User: The target is a type II toxin-antitoxin system RelE/ParE family toxin from Alphaproteobacteria.

Target sequence: MGYRFSEQALNDADALYQSSLDQFGPRAAERYFAFMLNAAQFAADHPLASPERTGSSIPLRVRYFGAHLLVYQTVEGGIVIQRIFHQNQDWFDLL

Starting nanobody, numbered sequentially: EVQLVESGGGLVQAGGSLRLSCAASGFTVSENNMYWYRQAPGKEREWVAAISPRGETVYADSVKGRFTISRDNSKNTVYLQMNSLKPEDTAVYYCNVFVPTGRYESEEYWGQGTQVTVSS

Computed backbone of the complex, before any changes:
């Protein structure tokens, strides 16, 4: 089972990487992205382990890593990561 | 030079217990999802259990309540405690990991496997 990032998720990830780099340096940013990639892989391998969010026309699920979360949907062969938000954002309202 | 080395397999009677170990090198166990898979003769390899960096554990329905995945971060080792073993648990058991190799890329690694045989 695999995952891919939507264009919006890539933009979210790039902003997160740059913020992490600026605040904590390159080693910390790389480690944090390793946590992100592991969360993405876990979601791809166990797509129903995360609760479905209601109120969307497409079933969306959430997987946390550190202080952030991946918003994803299941597709044939894996998942598509749609967005990456900070856990303290009102992210449900931003979908 | 990522390596995964399974051990602890063997022959056991139904109802018995075994603990498998997966000694890892070339990456940090506590920073990666770790997986156990198994493959019975003539069958496809199937997922058994997973543990995330946060310590969250997930199990296949067929082993839930009987198997426990855990880790010892000081030894960089993952375990699978198998209780109440059944003949249908007979398989080669594999340790598995995806290790990040780039910002958006990971590489998959497998151990050599350890044979578990459950006799009735």
């Amino acid at each position: 089972m695999g995952y891919r990032f939507s264009e919006q998720a890539l933009n979210d990830a790039d902003a997160l990487y740059q913020s992490s780099l600026d605040q904590f340096g390159p080693r910390a940013a790389e480690r944090y992205f390793a946590f992100m990639l592991n969360a993405a892989q876990f979601a791809a391998d166990h797509p129903l382990a995360s609760p479905e969010r209601t109120g969307s026309s497409i079933p969306l699920r959430v997987r946390y890593f550190g202080a952030h979360l991946l918003v994803y949907q299941t597709v044939e062969g894996g998942i598509v990561i749609q967005r990456i938000f900070h856990q303290n954002q009102d992210w449900f309202d931003l979908l | 030079e990522v390596q995964l080395v399974e051990s602890g397999g063997g022959l056991v009677q139904a109802g018995g217990s075994l603990r498998l170990s997966c000694a890892a090198s070339g990456f940090t166990v506590s920073e990666n999802n770790m997986y156990w898979y198994r493959q019975a003769p003539g069958k496809e390899r199937e997922w058994v259990a997973a543990i995330s960096p946060r310590g969250e554990t997930v199990y296949a329905d067929s082993v839930k309540g009987r198997f426990t995945i855990s880790r010892d971060n000081s030894k960089n080792t993952v375990y699978l405690q198998m209780n109440s073993l059944k003949p249908e648990d007979t398989a080669v058991y594999y340790c598995n990991v995806f290790v990040p190799t780039g910002r958006y890329e990971s590489e998959e690694y497998w151990g050599q496997g350890t044979q578990v045989t459950v006799s009735s």

Model: Every structure and binding effect discussed here is a computer prediction, not a measurement.

User: The first trial is S52->N in the binder's CDR2. The starting design has no reliable pose, so S52 has no known partners. What happens?

Model: The substitution is expected to hurt. The placement remains uncertain, leaving no contacts to explain why, and the starting design stays the reference.

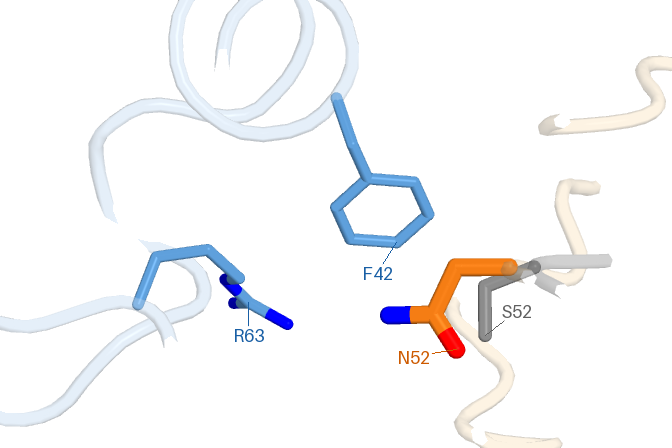
S52->N near target F42 and R63, with the old side chain gray, the new one orange and target residues blue. Dashes in these pictures mark polar contacts in a single prediction; the description keeps to bonds found in a majority of the models.

User: What about Y104->E in CDR3, where the tyrosine's partners are also unknown?

Model: This variant is less likely to bind, by the model. It trades an aromatic ring for a negative charge, but without a dependable pose the cause is unclear.

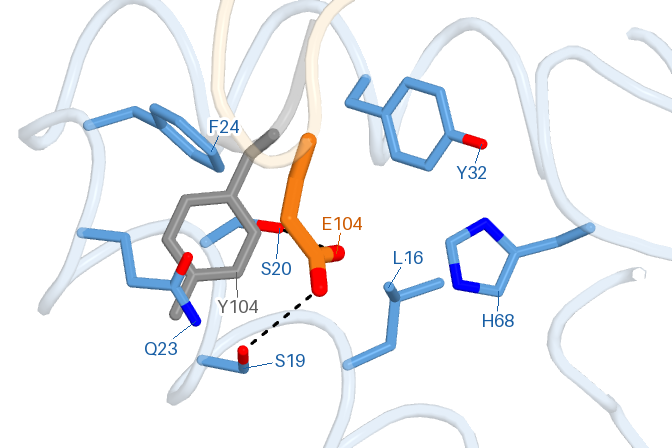
Y104->E near target F24, Y32 and H68, with the old binder overlaid on the new pose.

User: And E56->S, removing a CDR2 charge that has no assigned partner?

Model: The modelled interaction gets weaker. The binder still has no settled position, so I cannot point to a lost contact.

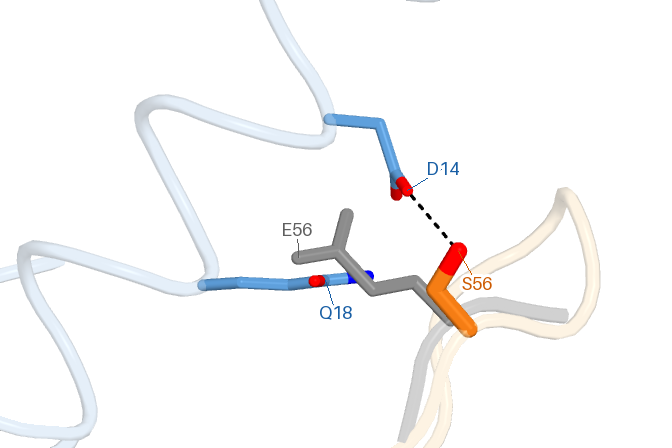
E56->S near target D14 and Q18, with the old binder overlaid on the new pose.

User: Next is Y35->L in CDR1, again with no established contacts.

Model: It is predicted to diminish binding. Leucine is smaller and has neither ring nor hydroxyl, though the pose is too uncertain to say whether that matters.

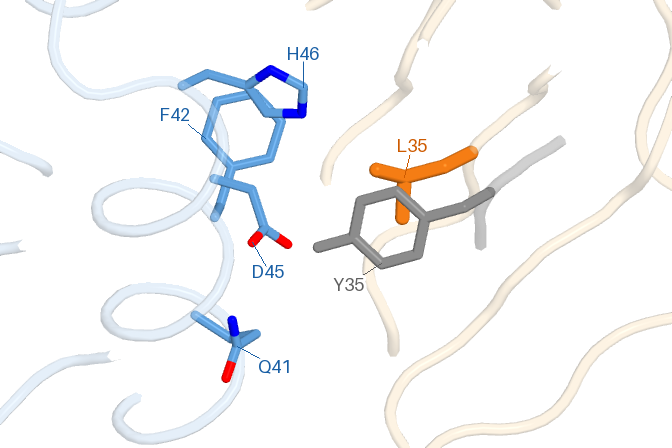
Y35->L with target Q41, F42, D45 and H46.

User: N32->Q lengthens a CDR1 amide whose surroundings are unresolved. How does it fare?

Model: It is expected to be a weaker binder, with no trustworthy pose to suggest a reason. The reference is unchanged.

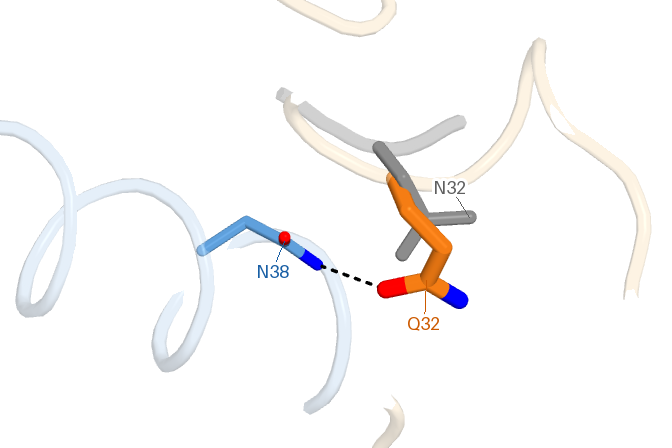
N32->Q beside target N38.

User: What does Y35->W do to that same unplaced starting design?

Model: It is predicted to boost binding greatly, and a credible pose appears. W35 rests against target Q41 and D45 and hydrogen-bonds to target H46. The indole offers a broad face and an NH donor together, which probably helps anchor the binder at the end of this helix. This becomes the reference.

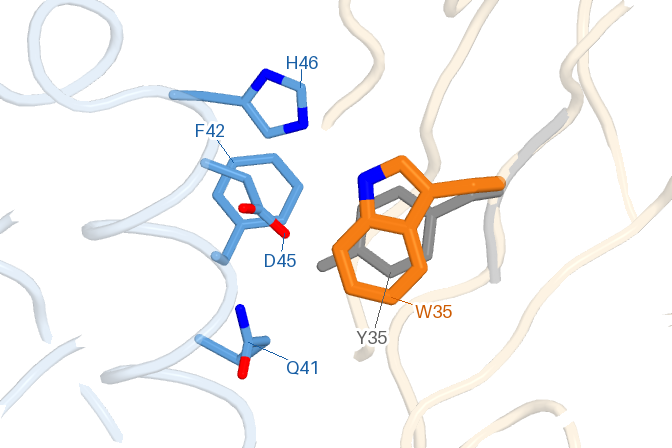
Y35->W with target Q41, F42, D45 and H46.

User: In that pose, CDR3's F98 lies against target Q41. What about F98->R?

Model: The modelled interaction gets stronger. R98 keeps that packing and adds a hydrogen bond to Q41. Binder P100 also meets target N38, while binder N32 leaves N38 and binder Y104 loses target A13 and D14. Arginine plausibly suits this polar patch better than a bare ring, especially with the target's acidic D45 nearby. R98 is carried forward.

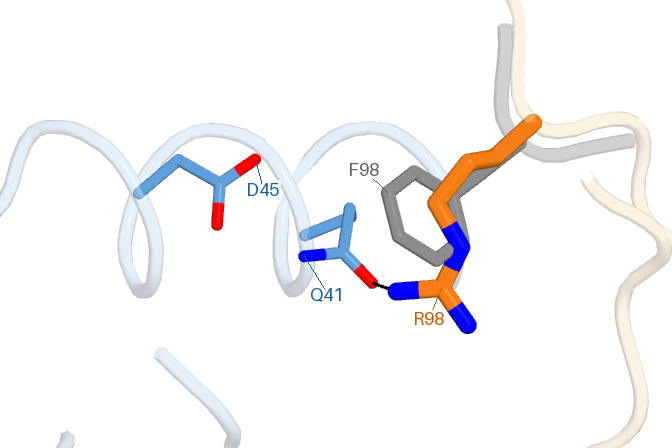
F98->R with target Q41 and D45.

User: V58 in CDR2 touches target F42 and H46. What comes of V58->I?

Model: Predicted binding is about the same. I58 touches the same two rings, so an extra carbon seems tolerated. Binder P53 gains contact with target N38, while binder W35 and P100 lose their packing on target Q41 and N38, respectively. The reference keeps valine.

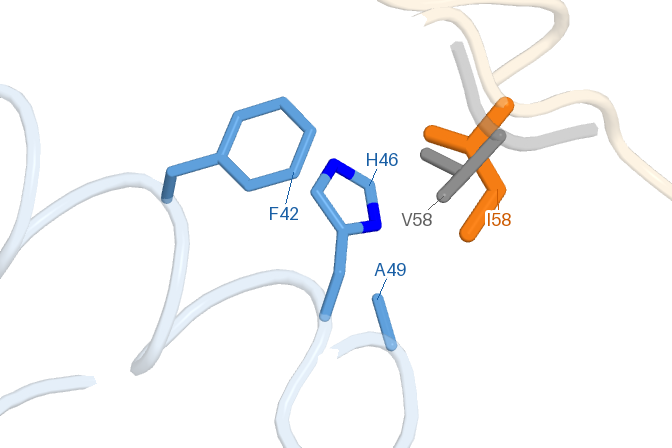
V58->I with target F42, H46 and A49.

User: W35 now packs against target Q41 and hydrogen-bonds to H46. What happens with W35->Y?

Model: The variant is much less likely to bind, by the model. Y35 instead touches and hydrogen-bonds to target D45. In this design, that apparently fails to replace the contacts with Q41 and H46, so tryptophan stays.

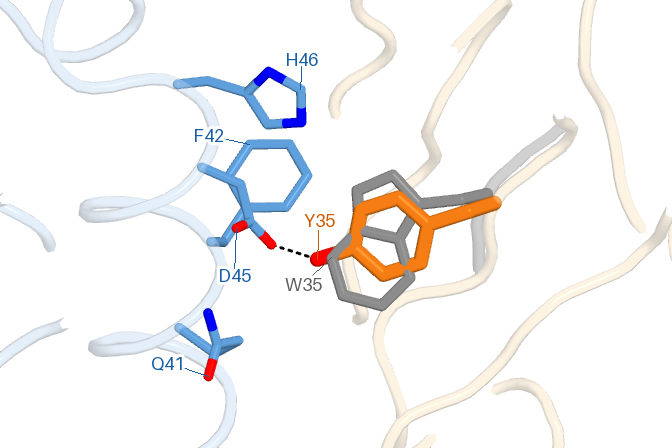
W35->Y with target Q41, F42, D45 and H46.

User: Binder S52 sits against target F42. How does S52->R do?

Model: It is expected to hurt badly, and the pose becomes unreliable. A long cationic side chain may be hard to fit beside F42, and the target's R63 could repel it.

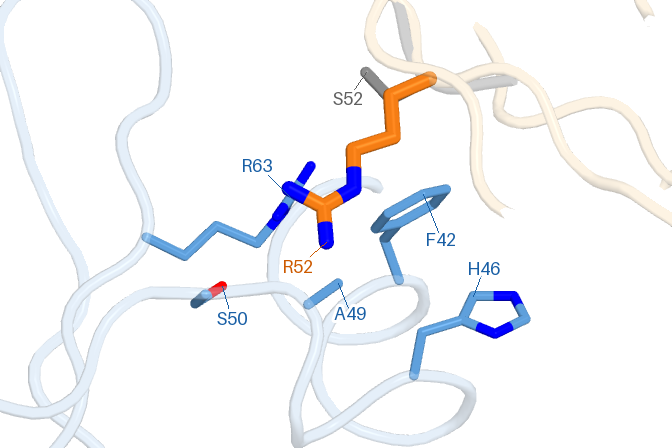
S52->R overlaid on the earlier pose, near target F42, H46 and R63.

User: Binder E56 forms a salt bridge with target R63. What about E56->Q?

Model: The modelled interaction gets far weaker, with no dependable placement left. Glutamine has nearly the same shape but no charge, which suggests that the charge pairing matters. Serine also removed that charge and fared worse in the starting design.

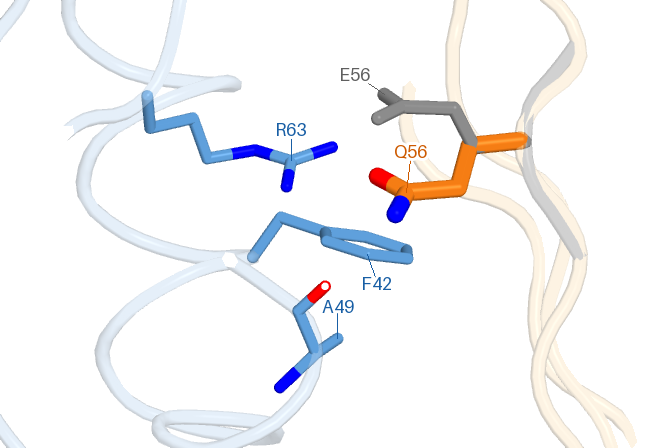
E56->Q overlaid on the earlier pose, near target F42, A49 and R63.

User: R103 in CDR3 makes a salt bridge with target D14 and leans on target Y17 and F33. What follows from R103->L?

Model: This is expected to be a stronger binder. L103 packs against target F5 and F33 and makes a backbone hydrogen bond to target Y3. The salt bridge is gone, but leucine seems to let the loop settle against hydrophobic side chains and the target's first strand. This is the new reference.

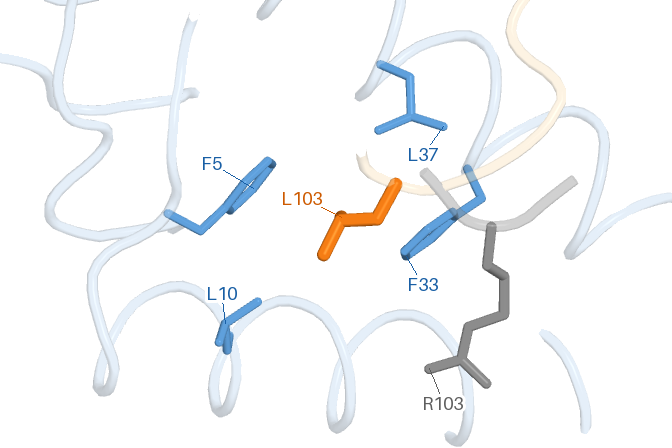
R103->L near target F5, L10, F33 and L37, with the old binder overlaid on the new pose.

User: CDR2's P53 rests on target F35. And P53->I?

Model: It is predicted to diminish binding. I53 touches target N38 instead, binder N33 loses its hydrogen bonds to N38, and binder V58 comes off target F42. Proline's rigid ring may hold the loop in a shape that supports those contacts, so it stays.

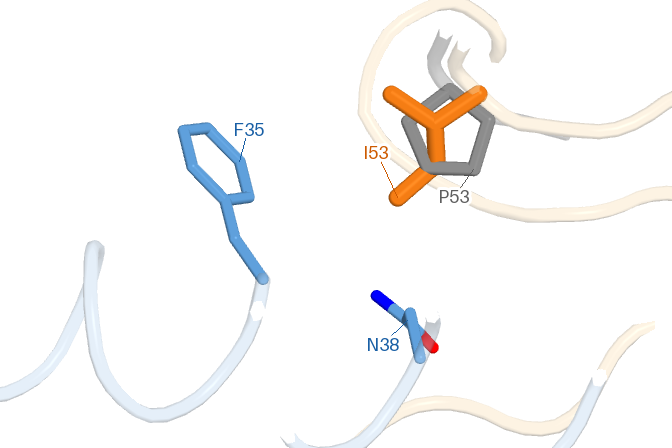
P53->I with target F35 and N38.

User: With L103 in place, W35 still contacts target Q41 and H46. What does W35->Y do here?

Model: This time the modelled interaction is roughly unchanged. Y35 again packs against and hydrogen-bonds to target D45, while binder L103 loses target F33. The local exchange matches the earlier one, so it does not explain the different outcome. Perhaps the altered CDR3 makes the binder less dependent on tryptophan. The reference keeps W35.

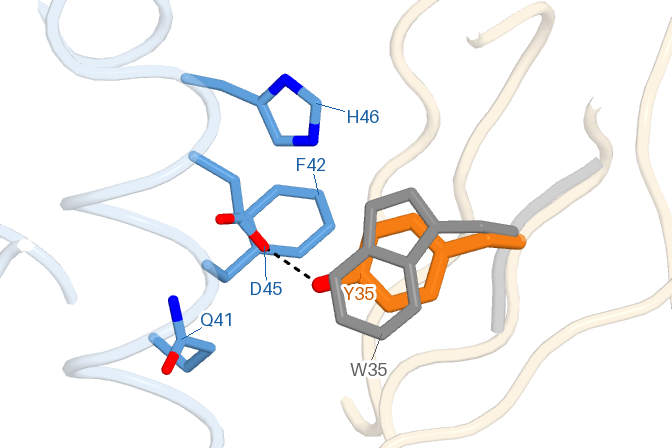
W35->Y in the L103 design, with target Q41, F42, D45 and H46.

User: Binder V58 still lies on target F42 and H46. What about V58->R?

Model: It is expected to be a far weaker binder, and its position is no longer well defined. Since isoleucine was tolerated, this spot probably prefers a compact hydrophobic group to a long one bringing positive charge near target R63.

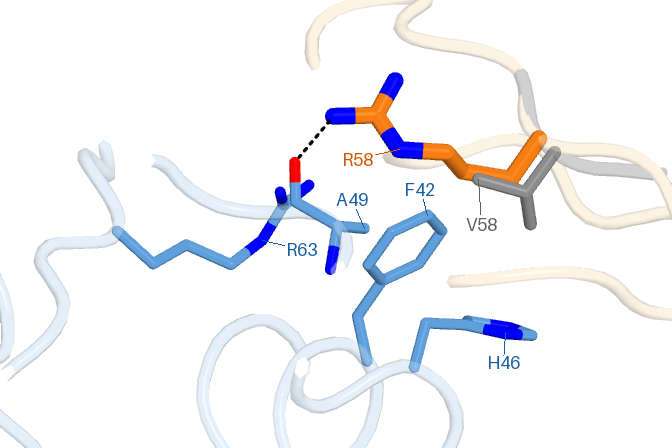
V58->R overlaid on the earlier pose, near target F42, H46 and R63.

User: Binder R98 now packs on target Q41, shares a backbone hydrogen bond with it and forms a salt bridge with target D45. How does R98->V fare?

Model: It is predicted to diminish binding sharply, and no convincing pose remains. Valine is short and, like the original phenylalanine, cannot pair with D45. Arginine's reach and charge both seem useful here.

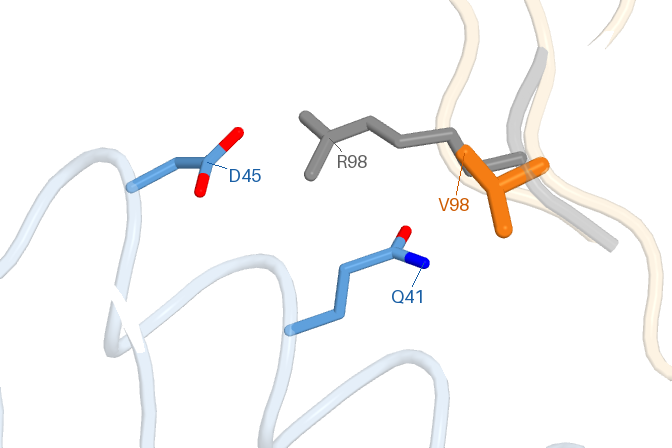
R98->V overlaid on the earlier pose, near target Q41 and D45.

User: Binder S52 still touches target F42. What does S52->N do in the current reference?

Model: It is expected to help, although it was predicted to hurt the starting design. N52 also packs against F42, so the contacts do not explain the gain. A slightly larger neutral side chain may fit better once the rest of the interface is established. N52 is kept.

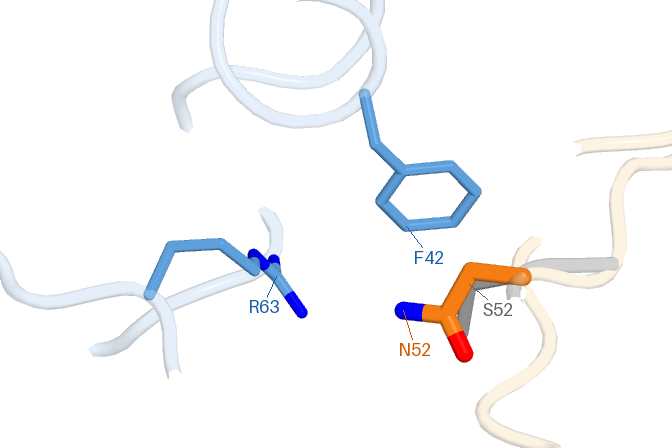
S52->N in the L103 design, with target F42 and R63.

User: Which design is best overall?

Model: The one carrying Y35->W + S52->N + F98->R + R103->L. It is much more likely to bind than the starting design, by the model, and its interface is confidently predicted.

Its sequence is: EVQLVESGGGLVQAGGSLRLSCAASGFTVSENNMWWYRQAPGKEREWVAAINPRGETVYADSVKGRFTISRDNSKNTVYLQMNSLKPEDTAVYYCNVRVPTGLYESEEYWGQGTQVTVSS

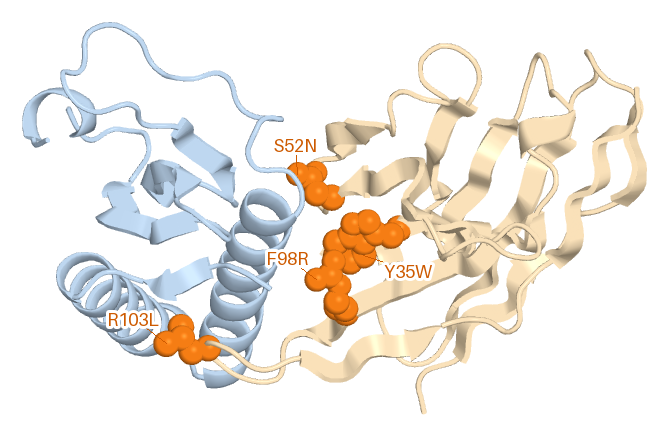
The whole final complex, with the target pale blue, the binder pale orange and side chains that differ from the start as orange spheres.

User: What does this target want from a binder?

Model: The predictions favor covering the helix face that carries target F35, N38, Q41 and F42, along with H46 just beyond it. Binder W35 supplies a large ring and a hydrogen bond at Q41 and H46, although tyrosine does about as well once L103 is present. Binder N33 hydrogen-bonds to N38 and Q41, and the rigid P53 rests on F35. Around F42, the model prefers modest, uncharged side chains: asparagine at binder position 52, given the other substitutions, and valine or isoleucine at 58.

Two charge pairs flank this patch, binder R98 with target D45 and binder E56 with target R63. At the target's first strand, the predictions favor hydrophobic L103 against F5, with binder Y104 lying along Y3, R4 and F5.

They argue against arginine at binder positions 52 and 58, removing the charge at 56 or 98, and replacing P53 with isoleucine. They also favor retesting substitutions as the interface develops, since both S52->N and W35->Y fare differently in different designs.